# Side-chain edits at a nanobody interface with 4-carboxymuconolactone decarboxylase

The target was a bacterial 4-carboxymuconolactone decarboxylase.

Target sequence: MTVRVAGEGWGMPLIDQKTKALISIAIDQMALNVTGEGNPFGAHVDMALKQGVTYEELEELIIFASAYTGFNKGATTMGALNKLRHERGDI

Starting nanobody, numbered sequentially along the chain: QVQLVESGGGSVQPGGSLRLSCVVSGYRFRIYAMGWFRQVPGKGLEWVSGIFTKSGSAYYADSVKGRFTISQDNAKNTVYLQMNSLKPEDTAMYYCAALGLDEETDEVRWYWGKGTQVTVSS

Modelled complex:
């Protein structure tokens, strides 16, 4: 997906920014695109936080999604979330 | 540094039970998830069960559902695997793993124990 196409999707009106952020995080977990250089997970977490999502809600999302992605992807994503949380000083 | 120590392995007959324990120790370490993996010589590592330590949500491989139960005692940084109705196919080296943050280095990684042998045979 090009940067332009992704930016246009975030502007679409019917699904709000909070919901788009949560969906994007679940997709990141399934694709295991949550670590490494250039991964989008940090930006999606930042967007969720800006929309008022709490870290506890993000943890619940990851756990919920683990029933579908499998535990190993969920655990890796949980690690990535808490690394970001620590880096941001939100622990 | 972080250490994981498994115990409770041994030999049992088919249909028997074993309870594995894994104690995690270390300074300035925060655990988010723990799991059990197993390996038969010449085969790859197989995930068996996992638990998110804050919520207690537990997950199982299809091959062990209904027979194995993962549990935790957060006060002791210990995870357990109760293995019932054991089969010869469960014979393997069982490894405990923990996903944790080292608060001094800001590194999140999997930490592994040395393993404990489970043998199920007549």
């Amino acid at each position: 997906m090009t940067v332009r196409v992704a930016g246009e999707g975030w502007g679409m009106p019917l699904i709000d920014q909070k919901t788009k952020a949560l969906i994007s995080i679940a997709i990141d977990q399934m694709a295991l695109n949550v670590t490494g250089e250039g991964n989008p997970f940090g930006a999606h977490v930042d967007m969720a936080l800006k929309q008022g999502v709490t870290y506890e809600e993000l943890e619940e999302l990851i756990i919920f999604a683990s029933a579908y992605t499998g535990f190993n992807k969920g655990a890796t994503t949980m690690g990535a979330l808490n690394k970001l949380r620590h880096e941001r000083g939100d622990i | 540094q972080v250490q994981l120590v498994e115990s409770g392995g041994g030999s049992v007959q088919p249909g028997g039970s074993l309870r594995l324990s894994c104690v995690v120790s270390g300074y300035r370490f925060r655990i988010y998830a723990m799991g059990w993996f197993r390996q038969v010589p010449g085969k790859g590592l197989e995930w068996v069960s996992g638990i998110f330590t804050k919520s207690g949500s537990a997950y199982y491989a299809d091959s062990v559902k209904g027979r194995f139960t993962i549990s935790q005692d957060n006060a002791k940084n210990t995870v357990y695997l109760q293995m019932n109705s054991l089969k010869p196919e469960d014979t393997a080296m069982y490894y405990c793993a923990a996903l944790g943050l080292d608060e001094e280095t800001d590194e999140v990684r999997w930490y592994w124990g040395k393993g404990t042998q489970v043998t199920v045979s007549s």

All structures and changes in binding were computed, and none was measured.

## CDR2 and CDR3 against the target helices

Gly50Ala+Asp106Pro made the modelled interaction much weaker than that of the starting design, the first incumbent. In the binder, Gly50 of CDR2 had only grazed target Phe71, while Asp106 of CDR3 had hydrogen-bonded to target His86 and, through its backbone, to target Lys83. The variant could not be placed reliably on the target. Proline restricts the backbone and lacks an amide hydrogen, so it may have disturbed this arrangement, but its effect could not be separated from that of the added methyl group at position 50.

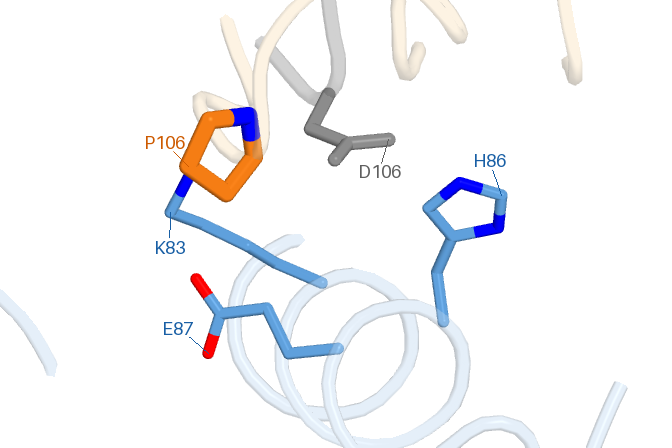
Asp106Pro, laid onto the earlier pose beside target Lys83, His86 and Glu87, with the old side chain in gray, the new one in orange and target residues in blue. In every panel, a dashed line is a polar contact in that particular model; some don't hold up in repeat predictions, and the text doesn't count them.

With Ser57Leu+Leu99Phe, the predicted interaction also became far weaker. Binder Ser57 had lain at the fringe of target Ile63, and Leu99 in CDR3 had rested against target Ala75. No dependable binding geometry emerged for the variant. Both edits added bulk, and a rigid ring may have been hard to fit so near the helix at Ala75, although either edit could have been responsible.

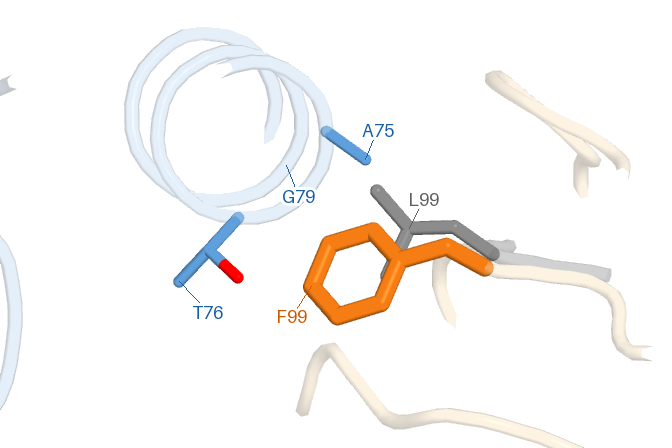
Leu99Phe, with target Ala75, Thr76 and Gly79.

Tyr59Trp alone weakened the modelled interaction greatly. This CDR2 tyrosine had formed a hydrogen bond to the backbone of target Ile63 while lying against target Ser66 and Phe71. With tryptophan there, the binder's position became uncertain. Aromatic character was evidently not enough, perhaps because the indole is larger and has no hydroxyl to offer the target backbone.

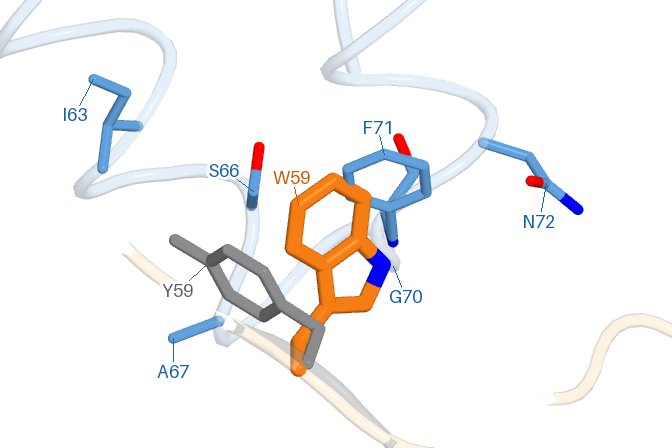
Tyr59Trp, laid onto the earlier pose among target residues including Ile63, Ser66 and Phe71.

A much weaker computed interaction followed from Phe52Ser+Asp106Tyr. Binder Phe52 had occupied a largely nonpolar patch formed by target Ile63, Ser66, Phe71, Gly74, Ala75 and Met78. A small polar serine could have covered little of that surface, a plausible reason why the variant found no convincing pose. The simultaneous replacement of binder Asp106, a hydrogen-bonding partner of target His86, may also have contributed.

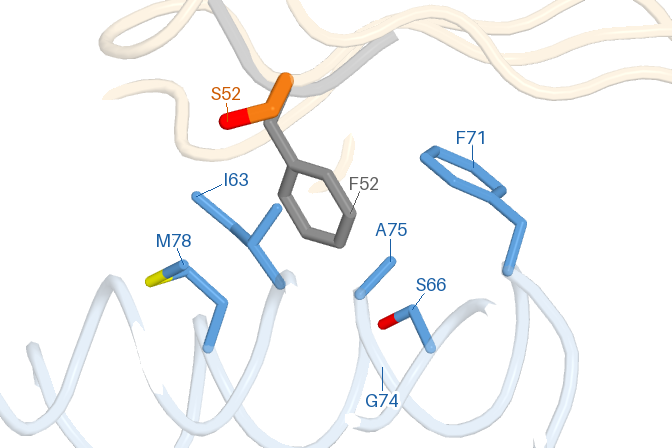
Phe52Ser, superimposed on the earlier pose with target Ile63, Ser66, Phe71, Gly74, Ala75 and Met78.

Phe52Leu, made on its own, likewise left the modelled interaction far weaker. Leucine preserved the hydrophobic character of the side chain facing target Ile63, Phe71 and Met78, yet the complex could no longer be modelled with confidence. This suggested that the patch called for the breadth and flatness of the phenyl ring as well as its hydrophobicity.

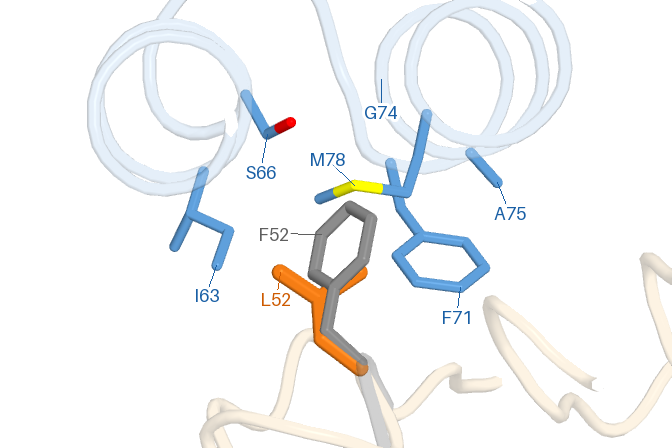
Phe52Leu, laid onto the earlier pose near target residues including Ile63, Phe71 and Met78.

Ser55Thr+Asp106Leu made the modelled interaction stronger, and this variant became the incumbent. In CDR2, Thr55 packed against target Ile63, which serine had scarcely reached. In CDR3, Leu106 gave up the hydrogen bond to target His86 but kept the backbone hydrogen bond to target Lys83, and it lay against both His86 and Glu87. Elsewhere, binder Tyr32 gained contact with target Met78, binder Leu101 with target Lys83, and binder Glu103 with target His86, while binder Trp47 lost contact with target Asn72.

Added nonpolar packing plausibly outweighed the lost hydrogen bond, though neither edit could be credited alone. The result did show that aspartate was dispensable at position 106.

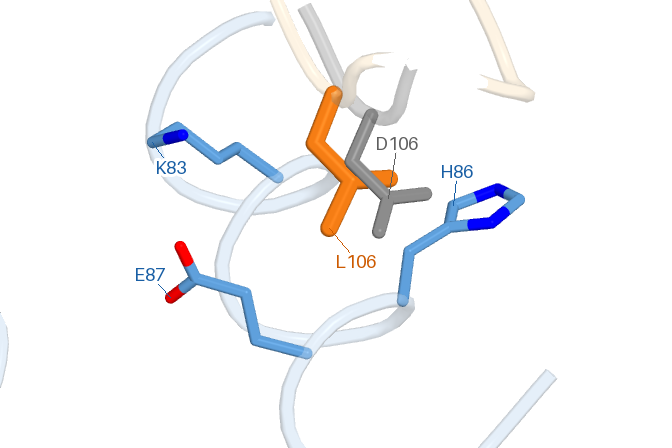
Asp106Leu, with target Lys83, His86 and Glu87.

## Around target Phe71 and Ile63

Relative to the new incumbent, Gly50Val+Ile51Leu gave a much weaker predicted interaction. Binder Val50 now pressed on target Phe71, whereas Leu51 lost the marginal contact that isoleucine had made with that ring. The whole binder shifted, bringing its Tyr32, Phe37 and Trp47 against target Glu59, Phe71 and Ala67, respectively. In exchange, binder Phe52 came away from target Ser66 and Phe71, and binder Tyr32 from target Asn82. Valine may have acted as a wedge, gaining its own contact at the expense of Phe52, although it was not tested alone.

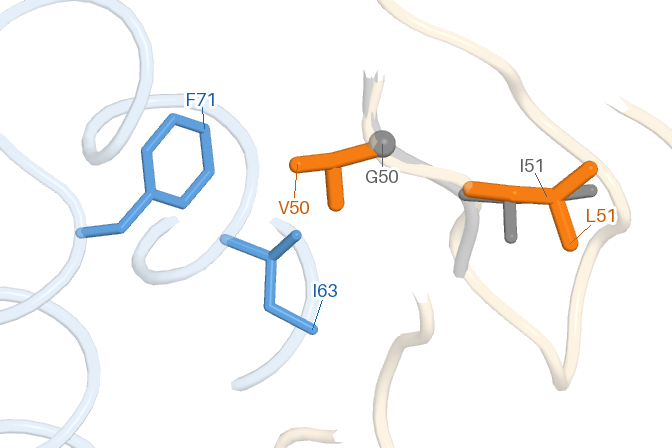
Gly50Val+Ile51Leu near target Ile63 and Phe71, with the old binder laid onto the new pose.

The modelled interaction was again far weaker with Tyr59Val+Glu103Asn. Valine was too short to be expected to reproduce the packing of binder Tyr59 on target Ser66 and Phe71, and its side chain could not hydrogen-bond to the backbone of target Ile63. Binder Glu103, which had touched target His86, was replaced at the same time, and no reliable pose resulted. Given the earlier tryptophan variant, loss of the tyrosine seemed the likelier cause.

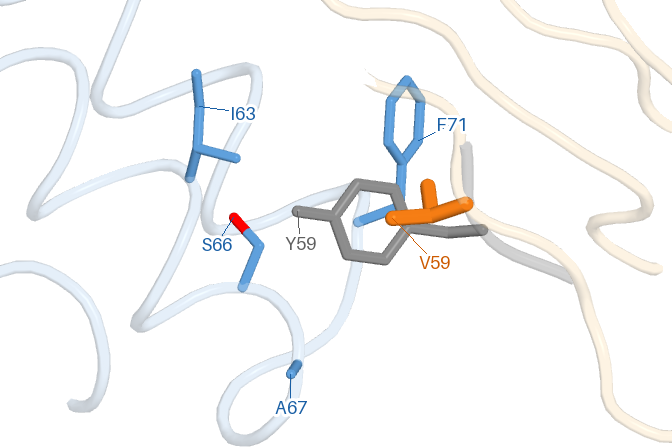
Tyr59Val, with target Ile63, Ser66, Ala67 and Phe71.

Ala33Tyr weakened the computed interaction. The small CDR1 alanine had fitted against target Phe71 and Ala75. With tyrosine in its place, the binder adopted a different pose, in which the new residue merely brushed target Gly7. The original site probably had room for a methyl group but not for a phenol ring.

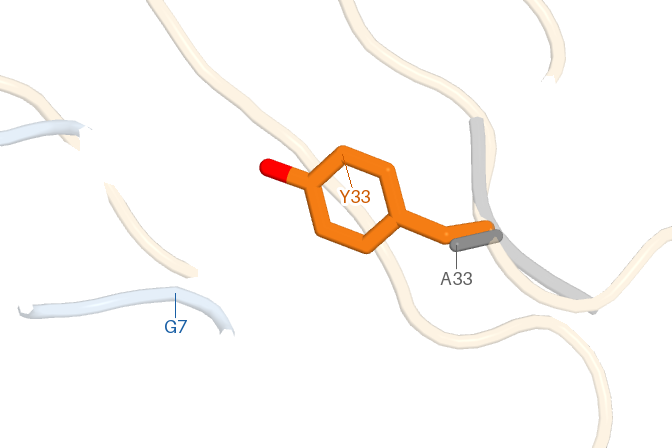
Ala33Tyr and target Gly7, with the old binder laid onto the new pose.

For Ala33Ile+Phe52Val, the weakening of the modelled interaction was large. Both binder positions had contacted target Phe71 and Ala75, and the variant had no well-defined placement. Enlarging one side chain while shrinking the other evidently did not preserve the fit. Isoleucine may have crowded position 33, while valine probably left much of the surface beneath the former ring uncovered.

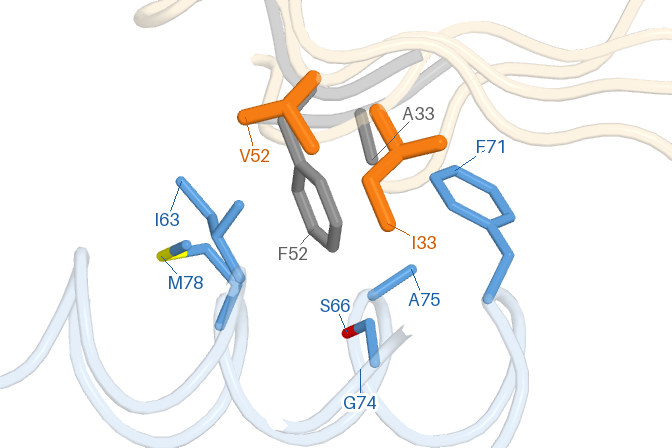
Ala33Ile+Phe52Val, laid onto the earlier pose with target residues including Ile63, Phe71, Ala75 and Met78.

Phe52Glu+Thr55Asn produced a far weaker predicted interaction as well. The edits put a carboxylate where binder Phe52 had covered the nonpolar patch, and a polar amide where Thr55 had met target Ile63. No trustworthy pose was obtained. Burying a charge without a partner is costly, but the simplest reading of all the variants at position 52 was that none of the replacements could stand in for the aromatic ring.

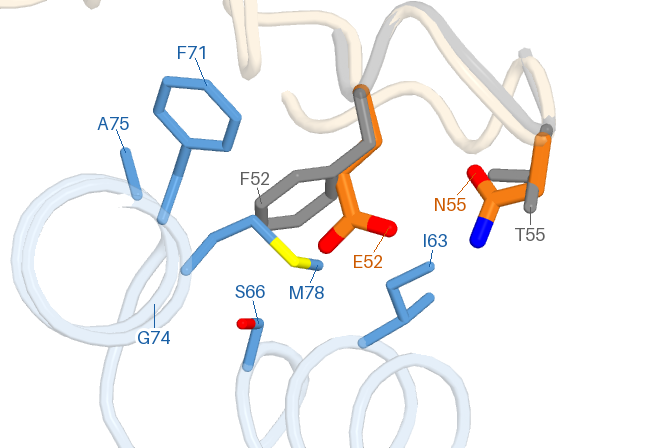
Phe52Glu+Thr55Asn, superimposed on the earlier pose near target residues including Ile63, Ser66, Phe71 and Met78.

## The CDR3 loop and the flank of CDR2

Leu101Ile+Leu106Tyr made the modelled interaction much weaker. Binder Leu101 had lain against target Lys83 and His86, whereas isoleucine only skimmed target Asn82 and Lys83. Binder Tyr106 still touched His86 but lost both the packing on target Glu87 and the backbone hydrogen bond to Lys83. The contact between binder Glu103 and His86 also disappeared. Branching nearer the backbone at position 101, a bulkier ring at 106, or both appeared to have loosened the loop's fit against this helix.

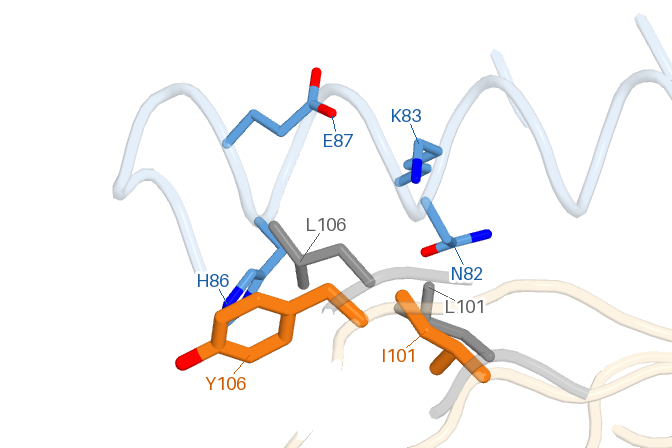
Leu101Ile+Leu106Tyr, with target Asn82, Lys83, His86 and Glu87.

The predicted interaction grew stronger with Ser57Thr+Glu104Asp, and both edits passed into the incumbent. Binder Thr57 settled against target Ile63, which serine had hardly touched, echoing the earlier change at position 55. Binder residue 104 made no persistent target contact as either glutamate or aspartate. Framework Phe37 gained a contact with target Asn72, while binder Glu103 lost its contact with target His86. The additional methyl group beside Ile63 offered the most direct explanation, although an indirect effect of Asp104 on the loop could not be excluded.

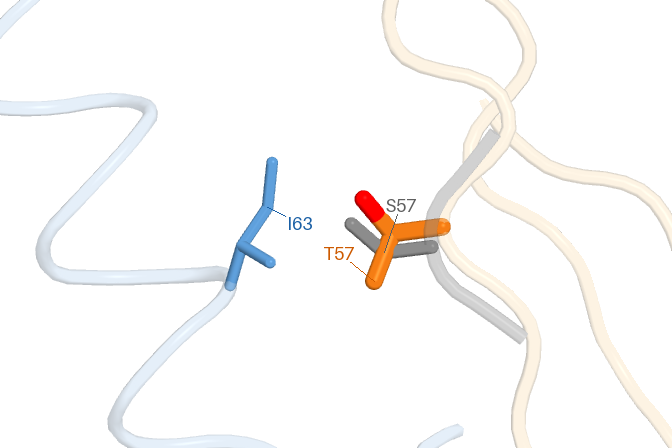
Ser57Thr, with target Ile63.

Gly50Met+Lys54Phe greatly weakened the modelled interaction. In the incumbent, binder Lys54 had formed a salt bridge with target Glu59 while lying near the like charge of target Arg85. Phenylalanine removed the attraction along with any repulsion, and methionine introduced a long side chain beside target Phe71. The variant could not be positioned with confidence. Either edit might have accounted for this, though it matched the poor showing of the other variants that enlarged position 50.

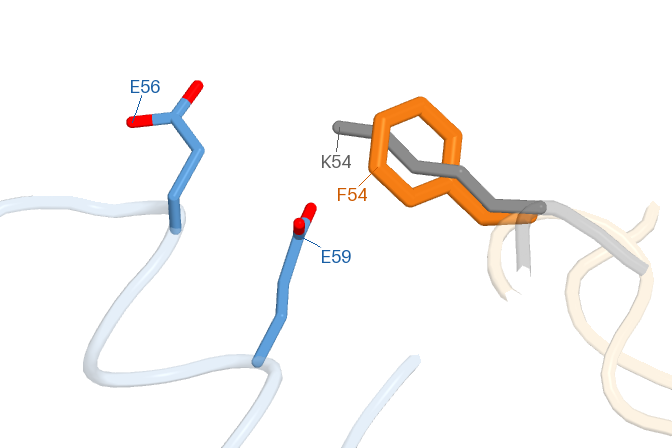
Lys54Phe, laid onto the earlier pose beside target Glu56 and Glu59.

Asp102Leu strengthened the computed interaction and was carried into the incumbent. Neither aspartate nor leucine at this CDR3 position made a lasting contact with the target, so the contacts did not explain the gain. Removing a charge from an acidic stretch of the loop may have altered its conformation or electrostatics, but this remained conjecture.

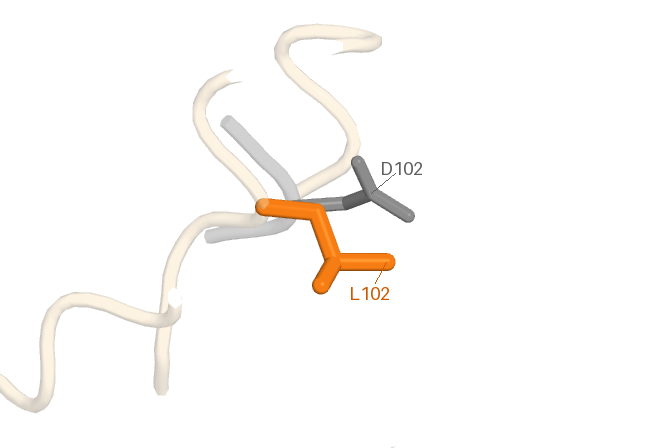
Asp102Leu, with no target residue close enough to be drawn.

With Leu99Thr the modelled interaction became weaker, and the incumbent was retained. Binder Thr99 still rested on target Ala75, as leucine had. The contact lost was elsewhere, between framework Trp47 and target Asn72, which had re-formed in the incumbent. The shorter, more polar threonine may have covered the helix surface less well, although the local contacts gave little evidence of a cause.

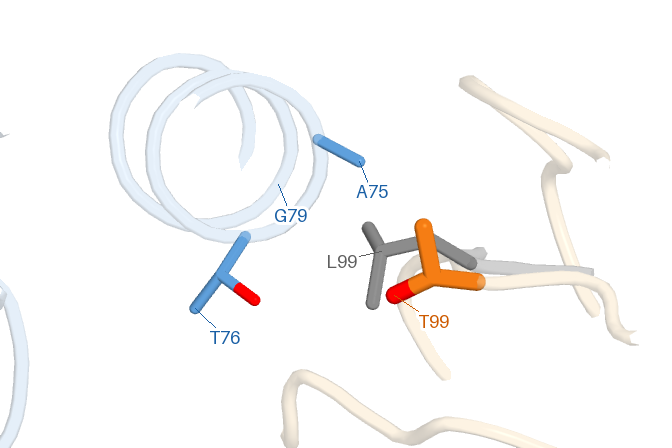
Leu99Thr, with target Ala75, Thr76 and Gly79.

## The interface as a whole

The best design carried Ser55Thr+Ser57Thr+Asp102Leu+Glu104Asp+Asp106Leu. Its modelled interaction was far stronger than that of the starting nanobody, and its interface was predicted with confidence.

Final sequence: QVQLVESGGGSVQPGGSLRLSCVVSGYRFRIYAMGWFRQVPGKGLEWVSGIFTKTGTAYYADSVKGRFTISQDNAKNTVYLQMNSLKPEDTAMYYCAALGLLEDTLEVRWYWGKGTQVTVSS

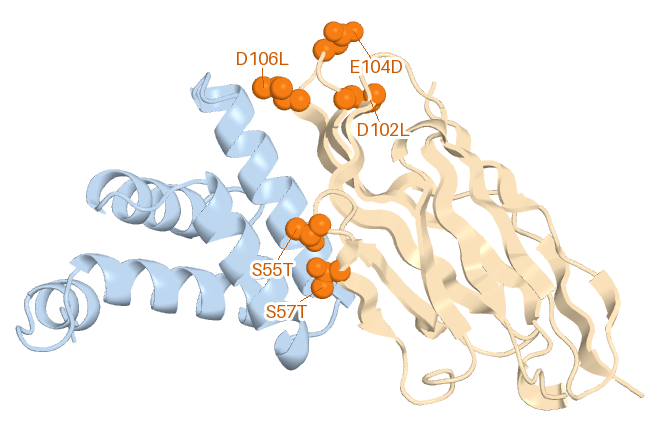
The whole final complex, with the target in pale blue, the binder in pale orange and the side chains that differ from the start as orange spheres.

The predictions favoured an unchanged aromatic core, with binder Phe52 covering the target patch around Ile63, Phe71 and Met78, and binder Tyr59 hydrogen-bonded to the Ile63 backbone. Beside target Phe71, they favoured small binder residues, alanine at 33 and probably glycine at 50. Leucine was the preferred residue tried at binder position 99, facing target Ala75. Binder Lys54 supplied a salt bridge to target Glu59, though its value was never isolated. Binder Tyr32, Phe37, Trp47, Val108 and Trp110 also contacted the target but were never edited.

Around this core, the predictions favoured modest nonpolar additions, each introduced within a pair of edits: threonines at binder positions 55 and 57 against target Ile63, and leucine at 106 against target His86 and Glu87. These accompanied a retained binder Leu101 and an intact backbone hydrogen bond to target Lys83. Leucine was also preferred to aspartate at binder position 102, without steady contact. The predictions argued against replacing Phe52 or Tyr59, even conservatively, and against adding bulk beside target Phe71. Less certainly, since these edits never came alone, they also disfavoured proline or tyrosine at binder position 106.